The target was a DUF6795 domain-containing protein from Pseudomonadaceae. Its binding site lay mostly across beta strands, with contributions from loops and a helix.

Target sequence: MNRKSIFCCALLLTGLLTQGYAMAFSKTLYLFSEVEGTVLLDGKPVQGVEIEQEYHWHWKNEHRKNTVQSDAQGRFHLPAVTAKSLTAGFMPHEPVIGQRLTLRYQGKDHKGWVFTKHNYDDLGEVKNRPLKFVCELNSEPVAHPETETFGICVIQ

Starting nanobody: EVQLVESGGGVVQPGGSLRLSCAASGFIFSGSVMSWVRQAPGKGPEWVSSIDDEGDIILYADSVKGRFTISRDNSKNTLYLQMNSLRPEDTALYYCARDAPFGFSLKYDVSSQGTLVTVSS

Here is the predicted structure of the unmutated complex.
Amino acid sequence: MNRKSIFCCALLLTGLLTQGYAMAFSKTLYLFSEVEGTVLLDGKPVQGVEIEQEYHWHWKNEHRKNTVQSDAQGRFHLPAVTAKSLTAGFMPHEPVIGQRLTLRYQGKDHKGWVFTKHNYDDLGEVKNRPLKFVCELNSEPVAHPETETFGICVIQ
Amino acid sequence: EVQLVESGGGVVQPGGSLRLSCAASGFIFSGSVMSWVRQAPGKGPEWVSSIDDEGDIILYADSVKGRFTISRDNSKNTLYLQMNSLRPEDTALYYCARDAPFGFSLKYDVSSQGTLVTVSS
């Protein structure tokens, strides 16, 4: 009777330790690295531009949007979007996060950033470069070969 | 293992049409930028068109604008190129590429045999 109770308690303790160990080693996943940017119109800072951040996390089929506005100096800030997930960190899969920034001003939408992130690393979008953007509203969205990115926002 | 299998090539007269398909497997197709690239005999690779993961951003080489239409069906993991008003200079081996940069000729992933398009009288 004591051996069965000890075995049962050892299995429970092993299970608890395994669960705690897995949770303690849950990876922080960066779905969209921190962004700092400045919005310009013909080279001049623009206040009140709506910056819509959107991501699609394919592993969880999760779509989310977040919106900020540019300040009096045309600046905006988007904190890193992170997640902690035992399933994403535990089970092998291809990391795929669709990322978009849309800048809206005076009834017009501007494609700021269109990118597909294939890793969960902080600053993993462009070879560990901080996402510090200058976005000129009167520019056309274009492909940027050296960073493999698309939009009007240019990494500084 | 990433696999890209092109089909739909053939011989067609000038002014004709063809529809190319690219069946993809081994990666998350619905999260990838996809491109068509062609290589004419004796020439280097030429980017033709790109489409983003959700089909919102579509780009074409100037030489094919108005004649070619790229599309995708994410439920079937398939990329398409509808080619209309074909010209002899469109004769090339066509292949699809995963994550080839939008409009970039500097970097792309091409991993298949392609499908031959011949436009001749």

The site mixed charged residues (Glu94, Arg100, Lys111, Glu148), polar ones (His58, Thr116, His118) and hydrophobic ones (Val96, Val114, Phe115, Phe150). Numbering ran sequentially along each chain, without an antibody scheme, and every mutation was in the nanobody. The structures and outcomes were computed rather than measured, so they are plausible estimates at best.

## Mutant 1: position 31

Changing glycine 31 to serine was predicted to weaken binding. Gly31 had only grazed the target's His58, Val96, Thr116 and His118. Space may have been tight, but the mutant could not be placed reliably, leaving the cause uncertain.

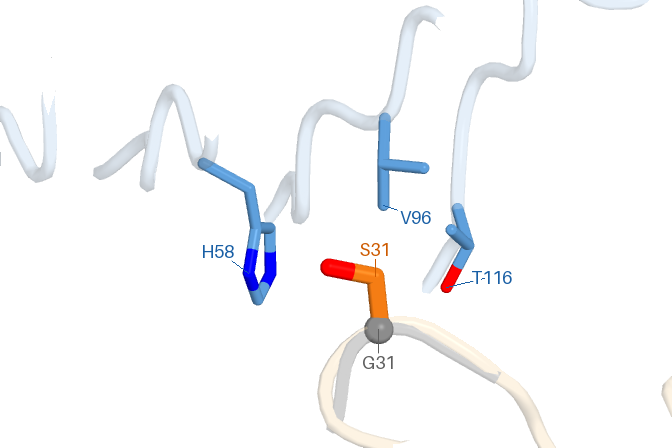
Glycine 31 (gray) to serine (orange), overlaid on the earlier pose, with target His58, Val96 and Thr116 in blue. Here and below, any dashes link polar atoms that lie close in one sampled model; some don't hold up in repeat predictions, and the text doesn't count them.

## Mutant 2: position 54

Glutamate 54 to asparagine ranked worse than the starting design. Glu54 had brushed the target's His56 and Arg100, so its charge perhaps complemented the arginine, although the mutant gave no dependable pose to check.

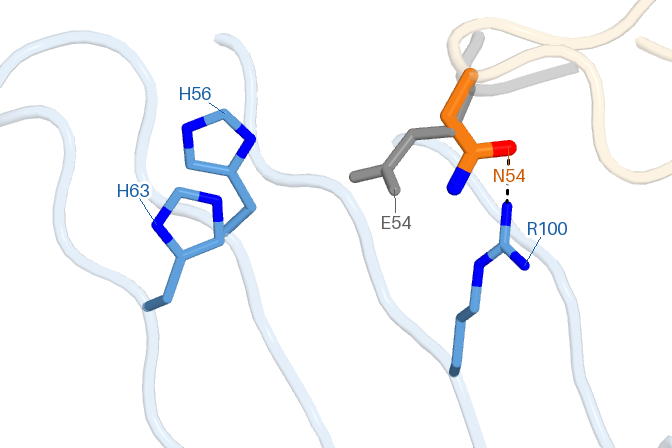
Glutamate 54 to asparagine, with target His56, His63 and Arg100.

## Mutant 3: position 101

Proline 101 to asparagine, in CDR3, was predicted to strengthen binding, and this mutant became the current lead. Proline had made no consistent contact. Asn101 rested against the target's Phe115 and Glu148 and hydrogen-bonded to the backbone of its Thr116, while nanobody Ala100 gained a backbone hydrogen bond to target His118. The amide, and a backbone freed from the proline ring, probably helped the loop settle in.

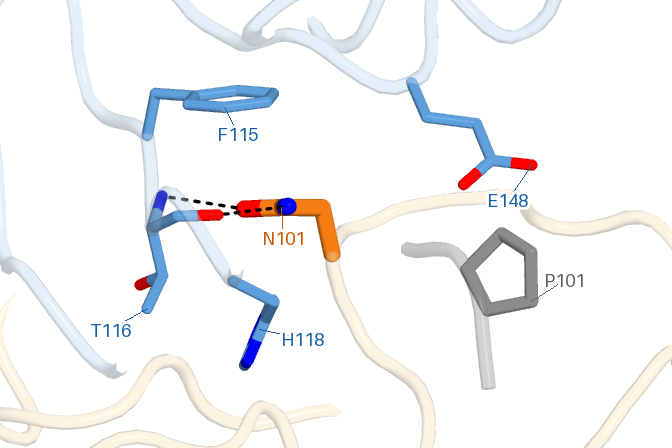
Proline 101 to asparagine, with the old binder overlaid on the new pose beside target Phe115, Thr116, His118 and Glu148.

## Mutant 4: position 31

Glycine 31 to tryptophan was predicted to destabilize the complex. The indole lay against target His56 and hydrogen-bonded to it, and nanobody Asp56 and Leu59 gained contacts with target Lys111 and Phe150, respectively. However, nanobody Ile28 lost its backbone hydrogen bond to target Glu94 and its contact with Val96, suggesting that the bulky ring displaced CDR1.

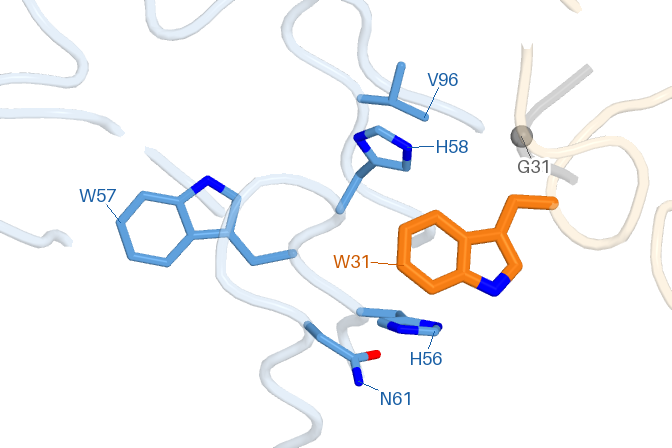
Glycine 31 to tryptophan, with target His56, His58 and Val96.

## Mutant 5: position 28

Isoleucine 28 to asparagine ranked worse than the current lead. Ile28 had nestled among the target's His58, Glu94 and Val96, with its backbone bonded to Glu94. Asparagine offered only a hydrogen bond to His58, apparently poor compensation for that packing.

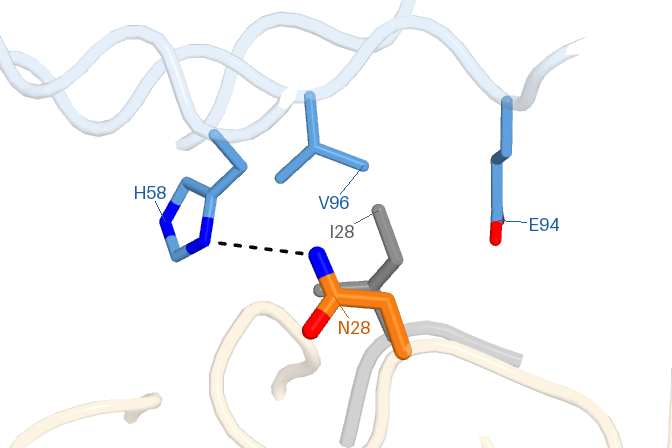
Isoleucine 28 to asparagine, with target His58, Glu94 and Val96.

## Mutant 6: positions 28 and 52

Combining isoleucine 28 to asparagine with aspartate 52 to lysine ranked far worse, and no reliable pose emerged. Besides removing the Ile28 side chain, it put a positive charge where Asp52 had formed a salt bridge with target Arg100. Repulsion plausibly explained the larger drop than with Asn28 alone.

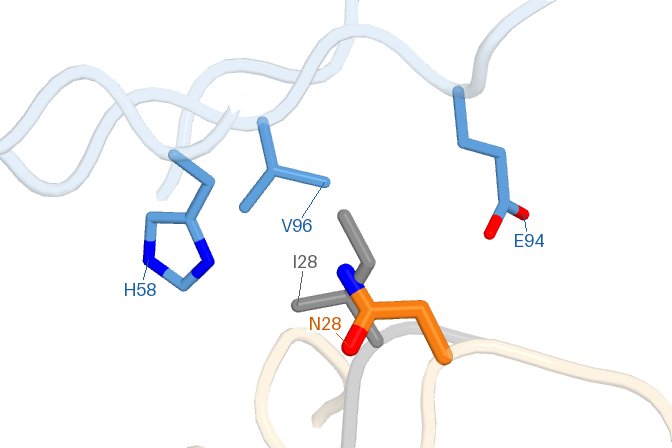
Isoleucine 28 to asparagine in the double mutant, with target His58, Glu94 and Val96.

## Mutant 7: position 57

Isoleucine 57 to tryptophan, in CDR2, was predicted to weaken binding. Ile57 had touched target Phe150, and the larger ring also reached Lys111 and Val114. Nanobody Leu59 gained contact with Phe150, and nanobody Asn101 and Lys107 formed polar interactions with target Glu148, but the bond from Ala100 to target His118 disappeared. With so much gained, the contacts did not readily explain the result.

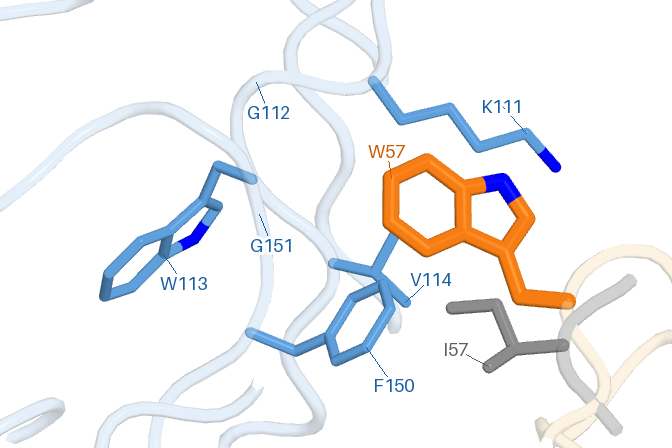
Isoleucine 57 to tryptophan, with target Lys111, Val114 and Phe150.

## Mutant 8: positions 28 and 56

Isoleucine 28 to leucine with aspartate 56 to glutamate left predicted binding about the same, and neither was kept. Leu28 preserved the packing against target His58 and Val96 and the backbone bond to Glu94, though it no longer lay against that glutamate. The longer Glu56 formed salt bridges with target Arg100 and Lys111, which aspartate had scarcely reached. The mutations may have been individually neutral or may have offset each other.

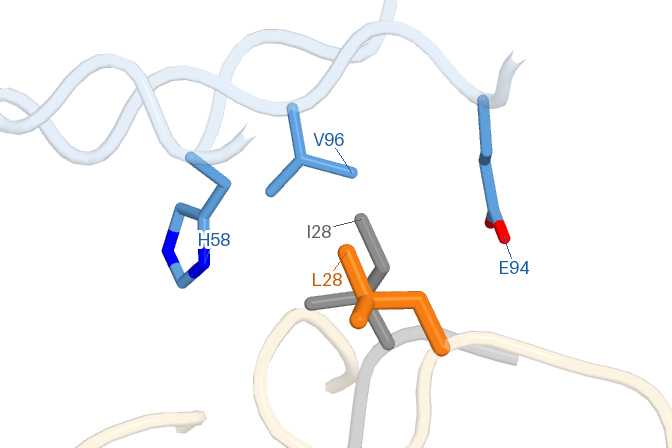
Isoleucine 28 to leucine, with target His58, Glu94 and Val96.

## Mutant 9: positions 57 and 101

Isoleucine 57 to valine with asparagine 101 to valine ranked about level with the current lead, which stayed in place. Val57 added target Lys111 and Val114 to the existing Phe150 contact. Val101 still met target Glu148 but lost Phe115 and Thr116, and nanobody Ala100 lost its bond to target His118. A gain at one position possibly masked a loss at the other.

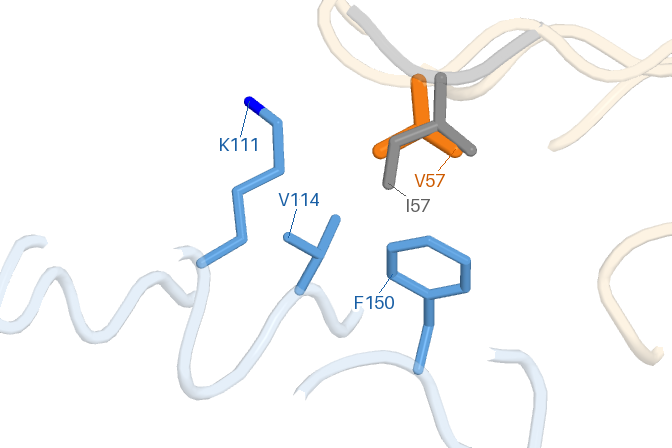
Isoleucine 57 to valine, with target Lys111, Val114 and Phe150.

## Mutant 10: positions 27 and 32

Phenylalanine 27 to tyrosine together with serine 32 to tyrosine was predicted to stabilize the complex, and both were carried forward. Residue 27 only skimmed target Glu94 before and after. Ser32 had lacked a steady partner, whereas Tyr32 lay against target Glu94 and His118 and hydrogen-bonded to the glutamate. Tyrosine's reach and hydroxyl seemed suited to this polar patch, although neither mutation was tested alone.

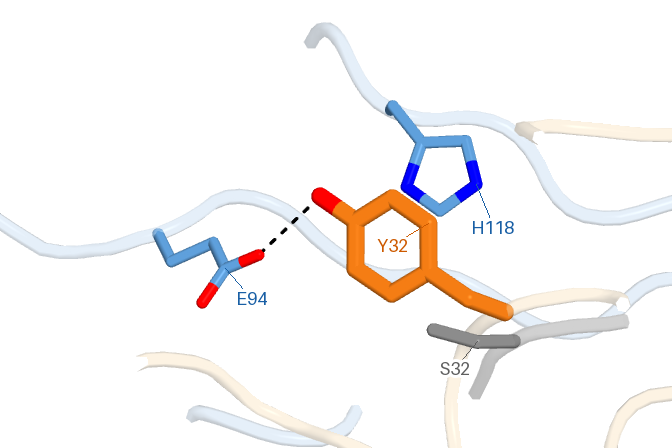
Serine 32 to tyrosine, with target Glu94 and His118.

## Mutant 11: position 57

Isoleucine 57 to threonine ranked better and became the current lead. Ile57 had been resting on target Val114 and Phe150; threonine kept Phe150 and hydrogen-bonded to Lys111. Nanobody Asp56 gained a backbone bond to that lysine, while nanobody Asp52 and Leu59 met Val114 and Phe150, respectively. A small polar residue may have let CDR2 sit closer, outweighing the contacts CDR3 lost with target His118, Pro145 and Glu148.

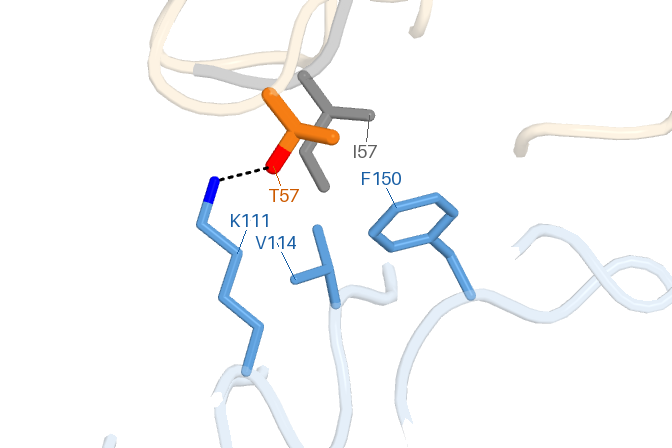
Isoleucine 57 to threonine, with target Lys111, Val114 and Phe150.

## Mutant 12: positions 53 and 101

Aspartate 53 to isoleucine with asparagine 101 to leucine was predicted to weaken binding greatly. Ile53 merely touched target Thr116, whereas aspartate had hydrogen-bonded to it and formed a salt bridge with Arg100. Leu101 left the target's Phe115 and Thr116 backbone for Ala143, Glu148 and Thr149. Nonpolar contact apparently could not replace the polar bonds, though each mutation's share remained unknown.

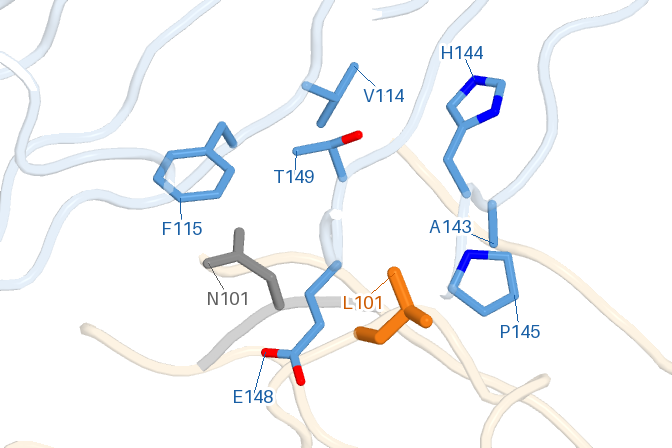
Asparagine 101 to leucine, with target Phe115, Ala143, Glu148 and Thr149.

## Mutant 13: position 31

Glycine 31 to serine, now made in the current lead, ranked far worse. By this stage the Gly31 backbone hydrogen-bonded to target His118. The mutant had no trustworthy pose, but together with the earlier serine and tryptophan results, it suggested that the loop needed glycine's small size or flexibility.

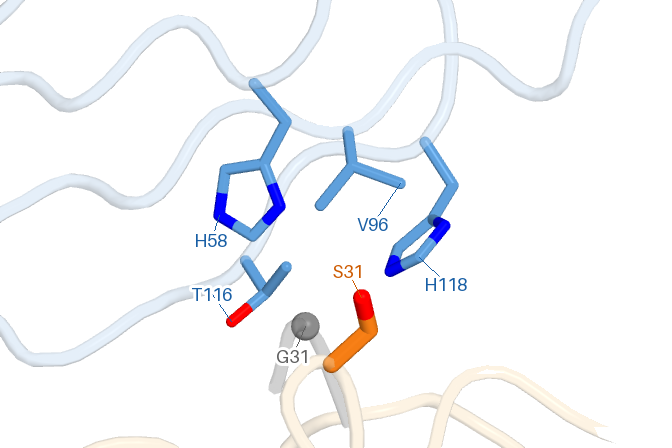
Glycine 31 to serine, with target His58, Val96, Thr116 and His118.

## Mutant 14: positions 57 and 101

Threonine 57 to glutamate with asparagine 101 to isoleucine was predicted to destabilize the complex substantially. Glu57 formed a salt bridge with target Lys111 and touched Val114 but left Phe150. Ile101 traded target Phe115 and Thr116 for Glu148. Nanobody Glu54 gained a hydrogen bond to target His56, yet nanobody Ile28, Asp52 and Asp53 lost contacts with target His58, Val114 and Thr116, respectively. The new salt bridge seemingly could not offset such widespread loosening.

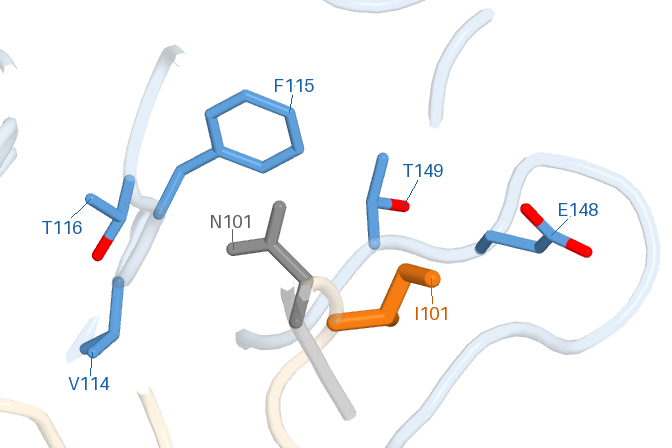
Asparagine 101 to isoleucine, with target Phe115, Thr116 and Glu148.

## Mutant 15: position 57

Threonine 57 to leucine ranked far worse. Leucine lay against target Val114 and Phe150, but target Lys111 lost its hydrogen bonds to both residue 57 and the nanobody's Asp56 backbone. This pointed to threonine's hydroxyl and compact shape as more valuable than added hydrophobic surface.

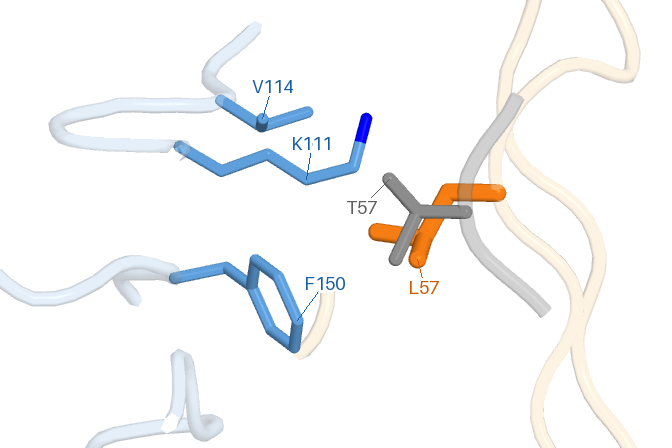
Threonine 57 to leucine, with target Lys111, Val114 and Phe150.

## What the predictions favored

Mutant 11 was the best design overall, carrying Tyr27, Tyr32, Thr57 and Asn101. It ranked far better than the start, and its interface was predicted with confidence.

Final sequence: EVQLVESGGGVVQPGGSLRLSCAASGYIFSGYVMSWVRQAPGKGPEWVSSIDDEGDTILYADSVKGRFTISRDNSKNTLYLQMNSLRPEDTALYYCARDANFGFSLKYDVSSQGTLVTVSS

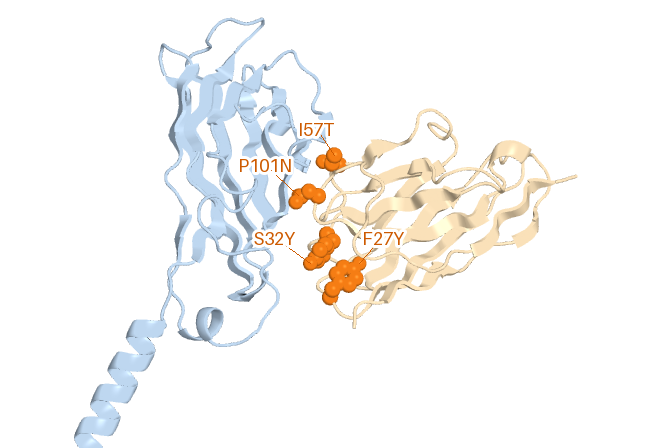
The final complex, with the target pale blue, the nanobody pale orange and side chains that differ from the start as orange spheres.

In CDR1, the predictions favored an aliphatic residue at 28 against target His58 and Val96, glycine at 31, and tyrosine at 32 (introduced alongside Tyr27) reaching target Glu94 and His118. In CDR2, they favored acidic residues at 52 to 54 near target Arg100, and threonine at 57, which could bond to target Lys111 while touching Phe150. Nanobody Leu59 and Phe102 also covered that phenylalanine, and Phe104 met target Ala143. At 101, they favored asparagine, bonded to the target's Thr116 backbone.

The predictions argued against a side chain at 31, asparagine at 28, removing or reversing the negative charge facing target Arg100, and large hydrophobic residues at 57. Aliphatic residues at 101, tried only alongside other mutations, never improved the ranking. Extra contacts alone were a poor guide, particularly when existing hydrogen bonds were lost in exchange.